Client: What surface of the target does the binder cover?

Consultant: A mostly helical patch, with neighbouring strands and loops, on an ATPase from Flavobacteriaceae. Every structure and binding outcome here is computed, not measured.

Client: The target sequence is: MKRRHPLIIKEGKDTYRLGEFRGGLLLYDFEGILNYLEARGKMLFGSKFRIYPKNHTTLYKLSVYLIRDTRSCKRLGIDPDKGILLSGPKGCGKSCLIKLIRHLIPGQRFYELIPCHNIVFGFNCIGDHITRQYEDDRLYCFDNLGSEPMGNYAGDNRDVMGDILLIRNRLFRTHKVKCFATTRLTARDLEARYGHKVYKGMRELFNLITFNKGNRKKP

The starting nanobody, numbered sequentially along its chain, is: QVQLVETGGGLVQAGGSLRLSCAASGSTSNIIYMGWFRQAPGKEREFVATILVSAGITYYADSVKGRFTISRDNGKNMVYLQMHSLKPEDTAIYYCAAIVGDPDDPNKYPVYWGQGTQVTVSS

Predicted starting complex, target first:
Amino acid sequence: MKRRHPLIIKEGKDTYRLGEFRGGLLLYDFEGILNYLEARGKMLFGSKFRIYPKNHTTLYKLSVYLIRDTRSCKRLGIDPDKGILLSGPKGCGKSCLIKLIRHLIPGQRFYELIPCHNIVFGFNCIGDHITRQYEDDRLYCFDNLGSEPMGNYAGDNRDVMGDILLIRNRLFRTHKVKCFATTRLTARDLEARYGHKVYKGMRELFNLITFNKGNRKKP
Amino acid sequence: QVQLVETGGGLVQAGGSLRLSCAASGSTSNIIYMGWFRQAPGKEREFVATILVSAGITYYADSVKGRFTISRDNGKNMVYLQMHSLKPEDTAIYYCAAIVGDPDDPNKYPVYWGQGTQVTVSS
Repeated sequence: MKRRHPLIIKEGKDTYRLGEFRGGLLLYDFEGILNYLEARGKMLFGSKFRIYPKNHTTLYKLSVYLIRDTRSCKRLGIDPDKGILLSGPKGCGKSCLIKLIRHLIPGQRFYELIPCHNIVFGFNCIGDHITRQYEDDRLYCFDNLGSEPMGNYAGDNRDVMGDILLIRNRLFRTHKVKCFATTRLTARDLEARYGHKVYKGMRELFNLITFNKGNRKKP
Repeated sequence: QVQLVETGGGLVQAGGSLRLSCAASGSTSNIIYMGWFRQAPGKEREFVATILVSAGITYYADSVKGRFTISRDNGKNMVYLQMHSLKPEDTAIYYCAAIVGDPDDPNKYPVYWGQGTQVTVSS
């Protein structure tokens, strides 16, 4: 069964409404999207999973991106034709969220989620056969980008994910193949980790979306 | 702690086909990659094909692309190498390998090897 109403998601006995059809237009309801994502998250990650209000701004940005609401994307400085780099501290739920949001559009699989450490482990065993695979046109999400070690193969010490990011930037420039990632690093830390050339490519490849920690108000 | 057993090797004429199987047993929950290497007489062991278990992404040596297909049986820790259009230079001992994550050390990834199965391609 591969066809689904774009505004209605059925999972078991439960039905989730993501918006309404009005005057010939699909009008998404952000509160409906949040209700669905929280319910799905409880199914995937356990009954204690919650979407907290402090993350609503980030989720709104992700939602308008995923539904390709071009007007809202432009207002928010989001390019719907670029990928997403989801940044946030350890424990903020970014990896769970990136696993969760790929289900928002029923019947469509977006990206393959790959921990960056696992790519480096492969490189250490088979060298550039790993890096060359990422020249294909599949959609990848590189999980925990920047946390991986340097690779080492036959005495060749390599910044494996740095090389792959350059590959993915070239594919984006030439064939518009998107790429996604999560990171615990800030933009400043990513430039320090990968250097200016790689970081410049990342700015072209990704929309940076940061989990909002919020500043505490003055006491 | 991971044991790998290969089957399916043998003698085949050039242009022929074979299917190799590898069964993993033991502590298999942390297997990250499963795949195949080969070693011809007088040569170093070389990479053939591997699959990233979690995502099903496949990796191939240039010499076998388009002729060999690696696949995995979900839930059974079995990996297969379907070989077509075999050439005499494919003659080698084929080894199953598994890269396994260490749950106690995220920077360790021991590699386990099977005993090998002989593939011989005659003209």

Would a candidate with Y33H and I99Y outcompete this parent sequence?

Consultant: No, it is predicted to lose badly. In the parent sequence, Y33 in CDR1 hydrogen-bonds to the target's N118 backbone and lies against G122 and I130, while I99 in CDR3 meets the target's C125. The candidate has no reliable modelled placement, and neither mutation can be blamed alone.

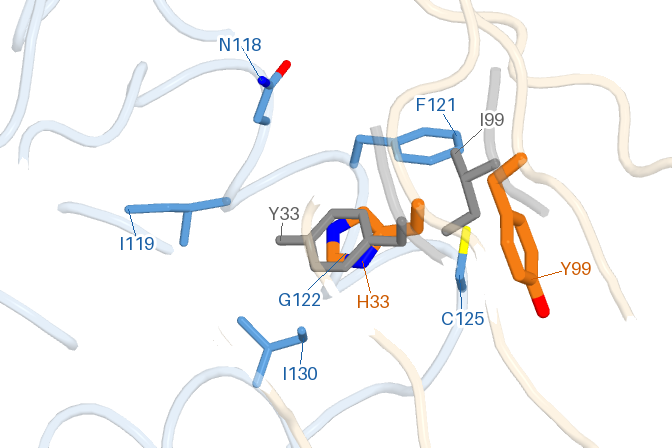
Y33H and I99Y near target N118, G122, C125 and I130, with old side chains gray, new ones orange and target residues blue. In every panel, a dashed line is a polar contact in that particular model; only those that persist from model to model count as bonds in the text.

Client: How would you describe the impact of G101L with P106I?

Consultant: Positive, most likely. In CDR3, L101 grazes the target's F121, where glycine made no lasting contact. I106 also brushes F121, whereas proline brushed both F121 and H117. Such light contacts hardly explain the gain, but this becomes the parent sequence.

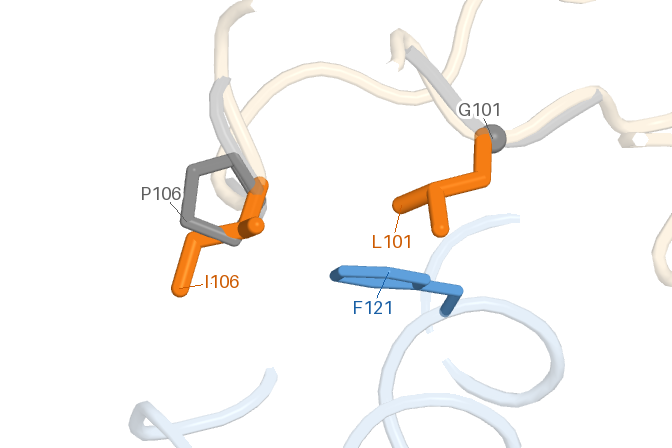
G101L and P106I beside target F121.

Client: Can Y59H with Y109L be regarded as beneficial?

Consultant: No, it is predicted to be highly detrimental. Y59 in CDR2 rests against the target's I130 and Q133 and hydrogen-bonds to Y134. Y109 in CDR3 lies against F121 and hydrogen-bonds to N124. With both tyrosines replaced, no dependable complex emerges, and either loss could be responsible.

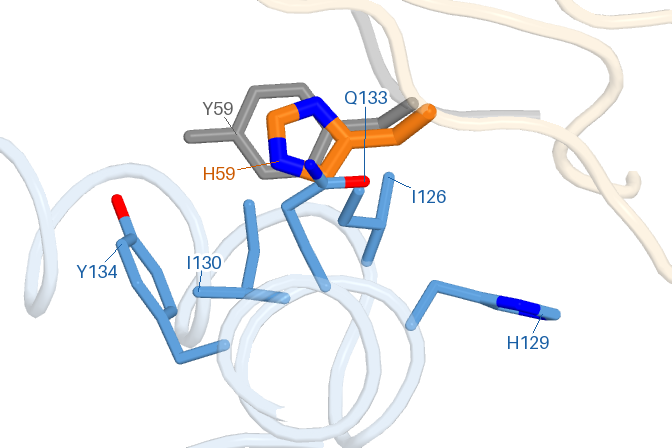
Y59H near target I130, Q133 and Y134.

Client: If the parent sequence acquires I57N and Y109F, which way does binding move?

Consultant: Sharply downward, most likely. Polar asparagine replaces the CDR2 isoleucine lying against the target's Q133 and Y140, and phenylalanine lacks Y109's hydroxyl. The placement is too uncertain to read new contacts. Changing Y109 is common to this candidate and the previous one, which is suggestive but inconclusive.

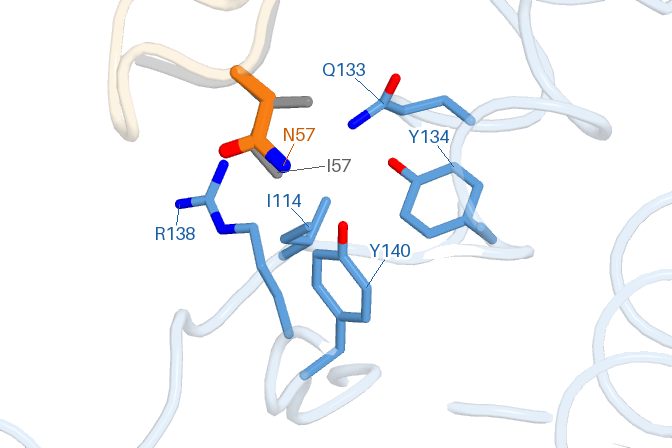
I57N, laid onto the earlier design's pose, near target Q133 and Y140.

Client: If the binder carries Y33H alone, does binding get stronger?

Consultant: No, it is predicted to weaken. Histidine keeps the hydrogen bond to the target's N118 backbone and still meets G122, but loses the packing against N118 and I130. Tyrosine's larger ring probably fills this space better.

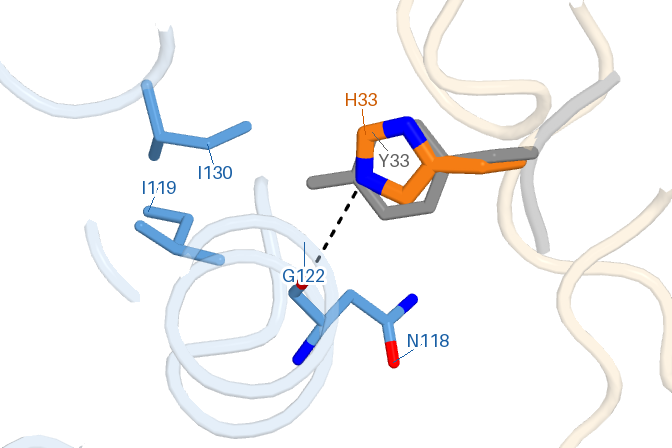
Y33H near target N118, G122 and I130.

Client: Would a P110S candidate outcompete the parent sequence?

Consultant: Yes, plausibly it would. Neither residue at this CDR3 position holds a contact with the target, but the binder's N107 gains a hydrogen bond to the target's H117. Removing proline's constraint may let the loop settle differently. This becomes the parent sequence.

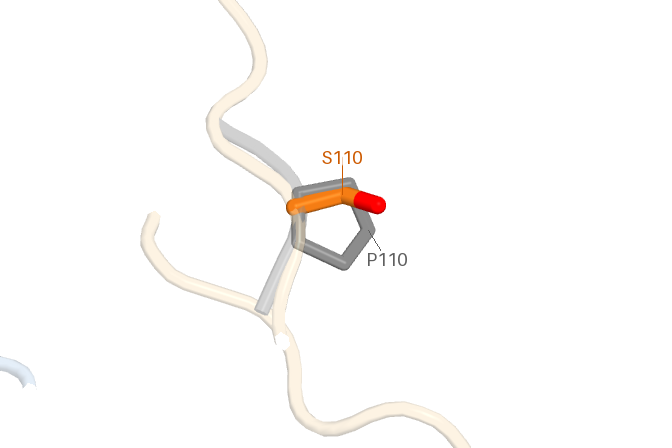
P110S, with no target residue close enough to draw.

Client: What is the impact of L101P with I106P?

Consultant: Negligible, most likely. L101 now sits against the target's F121 and I106 against H117, and the prolines only skim those residues. The binder's Y109 loses its hydrogen bond to N124 but reaches C125, and N107 meets P149, perhaps compensating. The parent sequence stays.

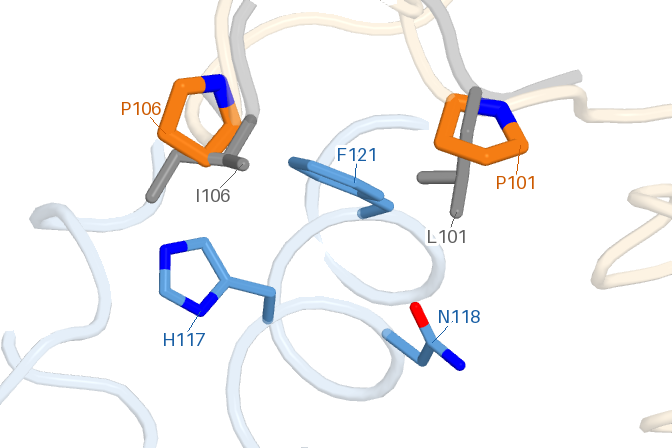
L101P and I106P near target H117 and F121.

Client: Are T58S and L101Y beneficial together?

Consultant: No, they are predicted to be inconsequential. Threonine and serine at 58 in CDR2 both just graze the target's Q133. Y101 meets F121 more lightly than leucine, and the Y109 hydrogen bond to N124 again disappears without evident cost. Neither mutation is kept.

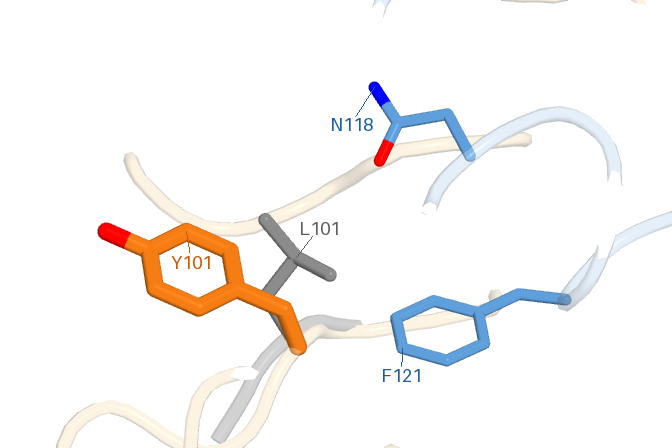
L101Y near target N118 and F121.

Client: Which way does binding move with A55V and Y59I?

Consultant: Upward, most likely. In CDR2, valine settles against the target's strand residues E112 and I114, which alanine only brushed. I59 gives up tyrosine's I130 contact and Y134 hydrogen bond, keeps Q133 and picks up H129. The binder's I57 also reaches R138. Branched hydrophobic side chains may fit this area more snugly, though the credit belongs to the pair. Both enter the parent sequence.

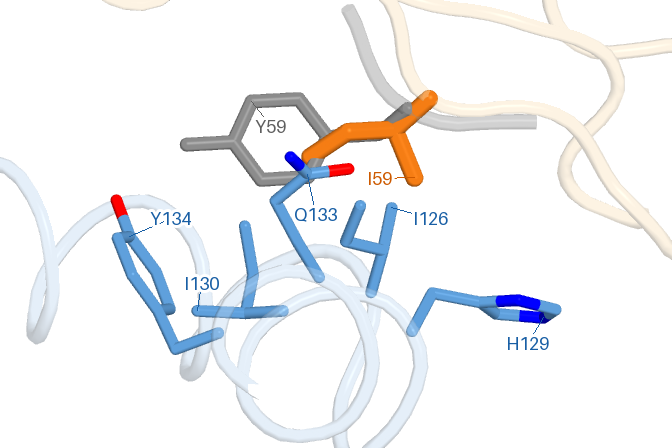
Y59I near target H129, I130, Q133 and Y134.

Client: Does I106S make binding stronger?

Consultant: No, it is expected to stay about the same. Serine only skims the target's H117 and F121, where isoleucine leaned on H117, and the binder's Y33 loses its packing against N118. Position 106 seems not to need bulk, but I106 remains.

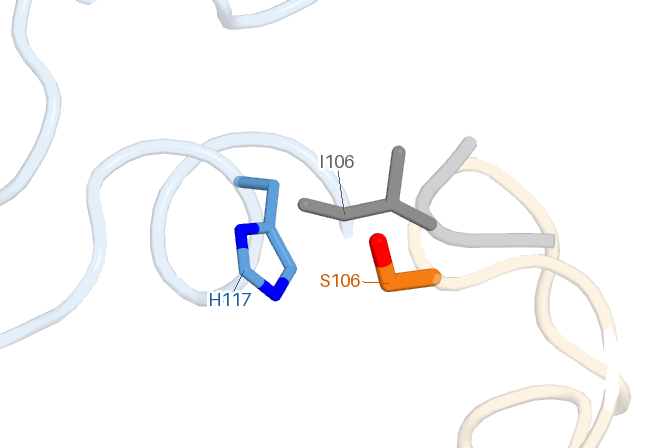
I106S beside target H117.

Client: Would a candidate with I32P and V55I outcompete the parent sequence?

Consultant: Plausibly not; they look evenly matched. In CDR1, P32 keeps isoleucine's contact with the target's N118 but loses F121. I55 covers E112 and I114 just as valine does. The salt bridge from framework D62 to the target's R132 also goes, so it may be dispensable. The parent sequence stands.

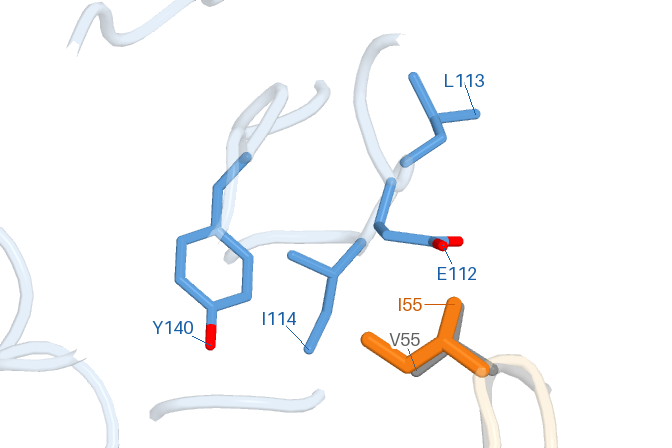
V55I near target E112 and I114.

Client: How would you describe the impact of L52E?

Consultant: Negligible, most likely. This CDR2 glutamate keeps leucine's contact with the target's I114 and adds a hydrogen bond to N118. The binder's I59 gains I126, while I57 loses R138. The cost of stripping water from a charged group may cancel the new bond. L52 stays.

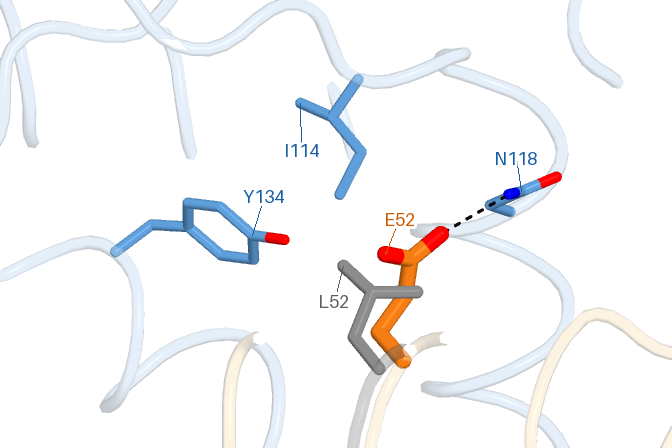
L52E near target I114 and N118.

Client: Can V55A with N107D be regarded as beneficial?

Consultant: No, it is predicted to be inconsequential. Aspartate hydrogen-bonds to the target's H117 as asparagine does. Alanine keeps E112 but loses I114, and the binder's I57 loses R138. This hints that Y59I mattered more than A55V earlier, although N107D clouds the comparison. Neither mutation is kept.

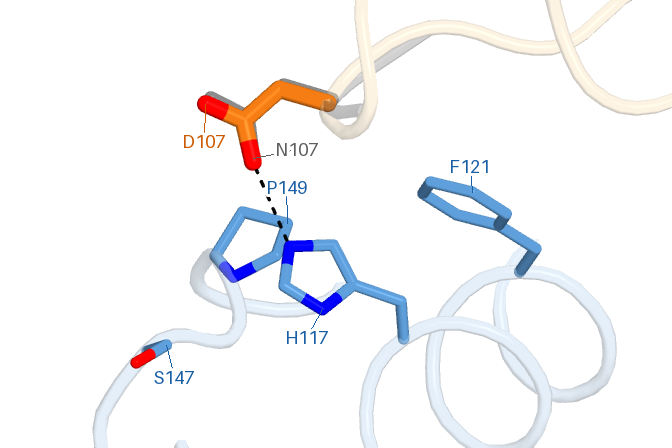
N107D near target H117 and P149.

Client: Where does binding go with I59P and I99A?

Consultant: Downward, most likely. P59 trades the target's H129 and Q133 for I126, and A99 is apparently too short to reach F121 and C125 as isoleucine does. The binder's Y33 also loses packing against N118, and Y109 its hydrogen bond to N124. Either mutation could account for the drop, and both are discarded.

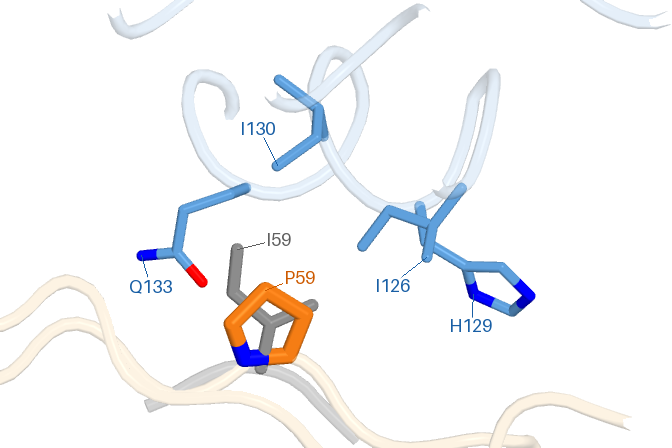
I59P near target I126, H129 and Q133.

Client: Does V111I strengthen binding?

Consultant: No, predicted binding stays about the same. The longer CDR3 side chain rests against the target's C125, which valine only grazes, but that extra contact seems worth little. V111 remains.

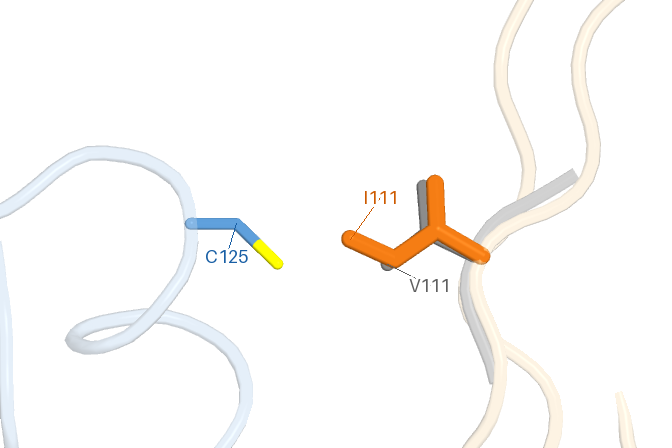
V111I beside target C125.

Client: Would L101Y alone outcompete the parent sequence?

Consultant: Plausibly not; they look level. Tyrosine loses leucine's contact with the target's F121 and forms no lasting replacement, so that contact appears to be optional. L101 stays.

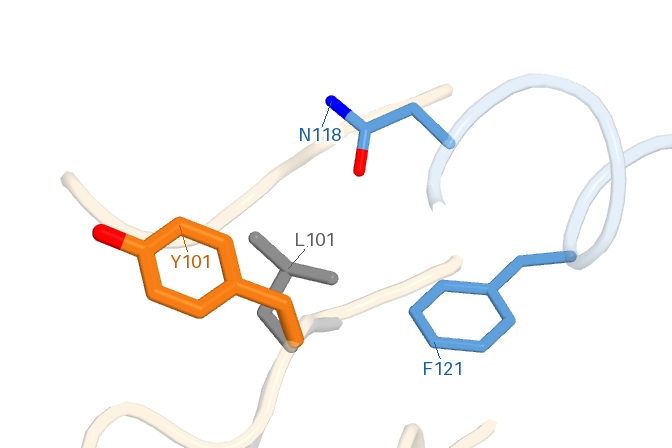
L101Y near target N118 and F121.

Client: Which design comes out best overall?

Consultant: The one carrying A55V, Y59I, G101L, P106I and P110S. It is predicted to bind far better than the start, with a confidently modelled interface.

Its sequence is: QVQLVETGGGLVQAGGSLRLSCAASGSTSNIIYMGWFRQAPGKEREFVATILVSVGITIYADSVKGRFTISRDNGKNMVYLQMHSLKPEDTAIYYCAAIVLDPDDINKYSVYWGQGTQVTVSS

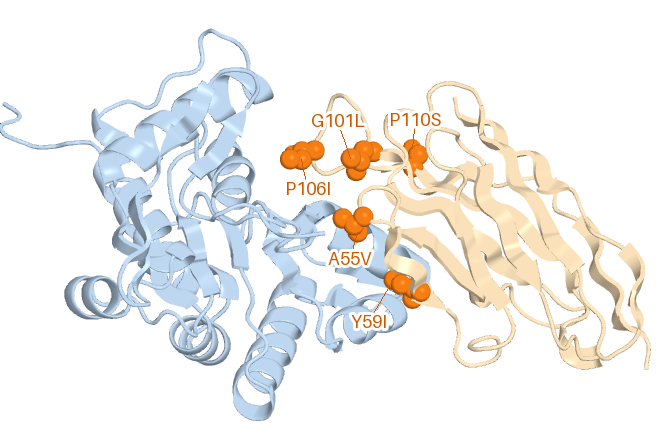
The final complex, with the target pale blue, the binder pale orange and side chains that differ from the start as orange spheres.

Client: What does this target want from a binder?

Consultant: The predictions favor largely hydrophobic cover for its helical face. That means tyrosine at binder position 33 against N118, G122 and I130, and probably isoleucine at 99 and tyrosine at 109 around F121, N124 and C125. Framework F37 and F47 cover I126, though neither is varied. In CDR2, they favor branched aliphatic residues at 55, 57 and 59, spanning the target's strands, H129 and Q133. In CDR3, they favor serine over proline at 110, with asparagine or aspartate at 107 bonding to H117.

Positions 52, 101, 106 and 111 tolerate the alternatives tried in later candidates, without predicted gain. Avoid histidine at 33, and be wary of replacing I57, I99 or Y109 or putting histidine or proline at 59, although those warnings all rest on paired mutations.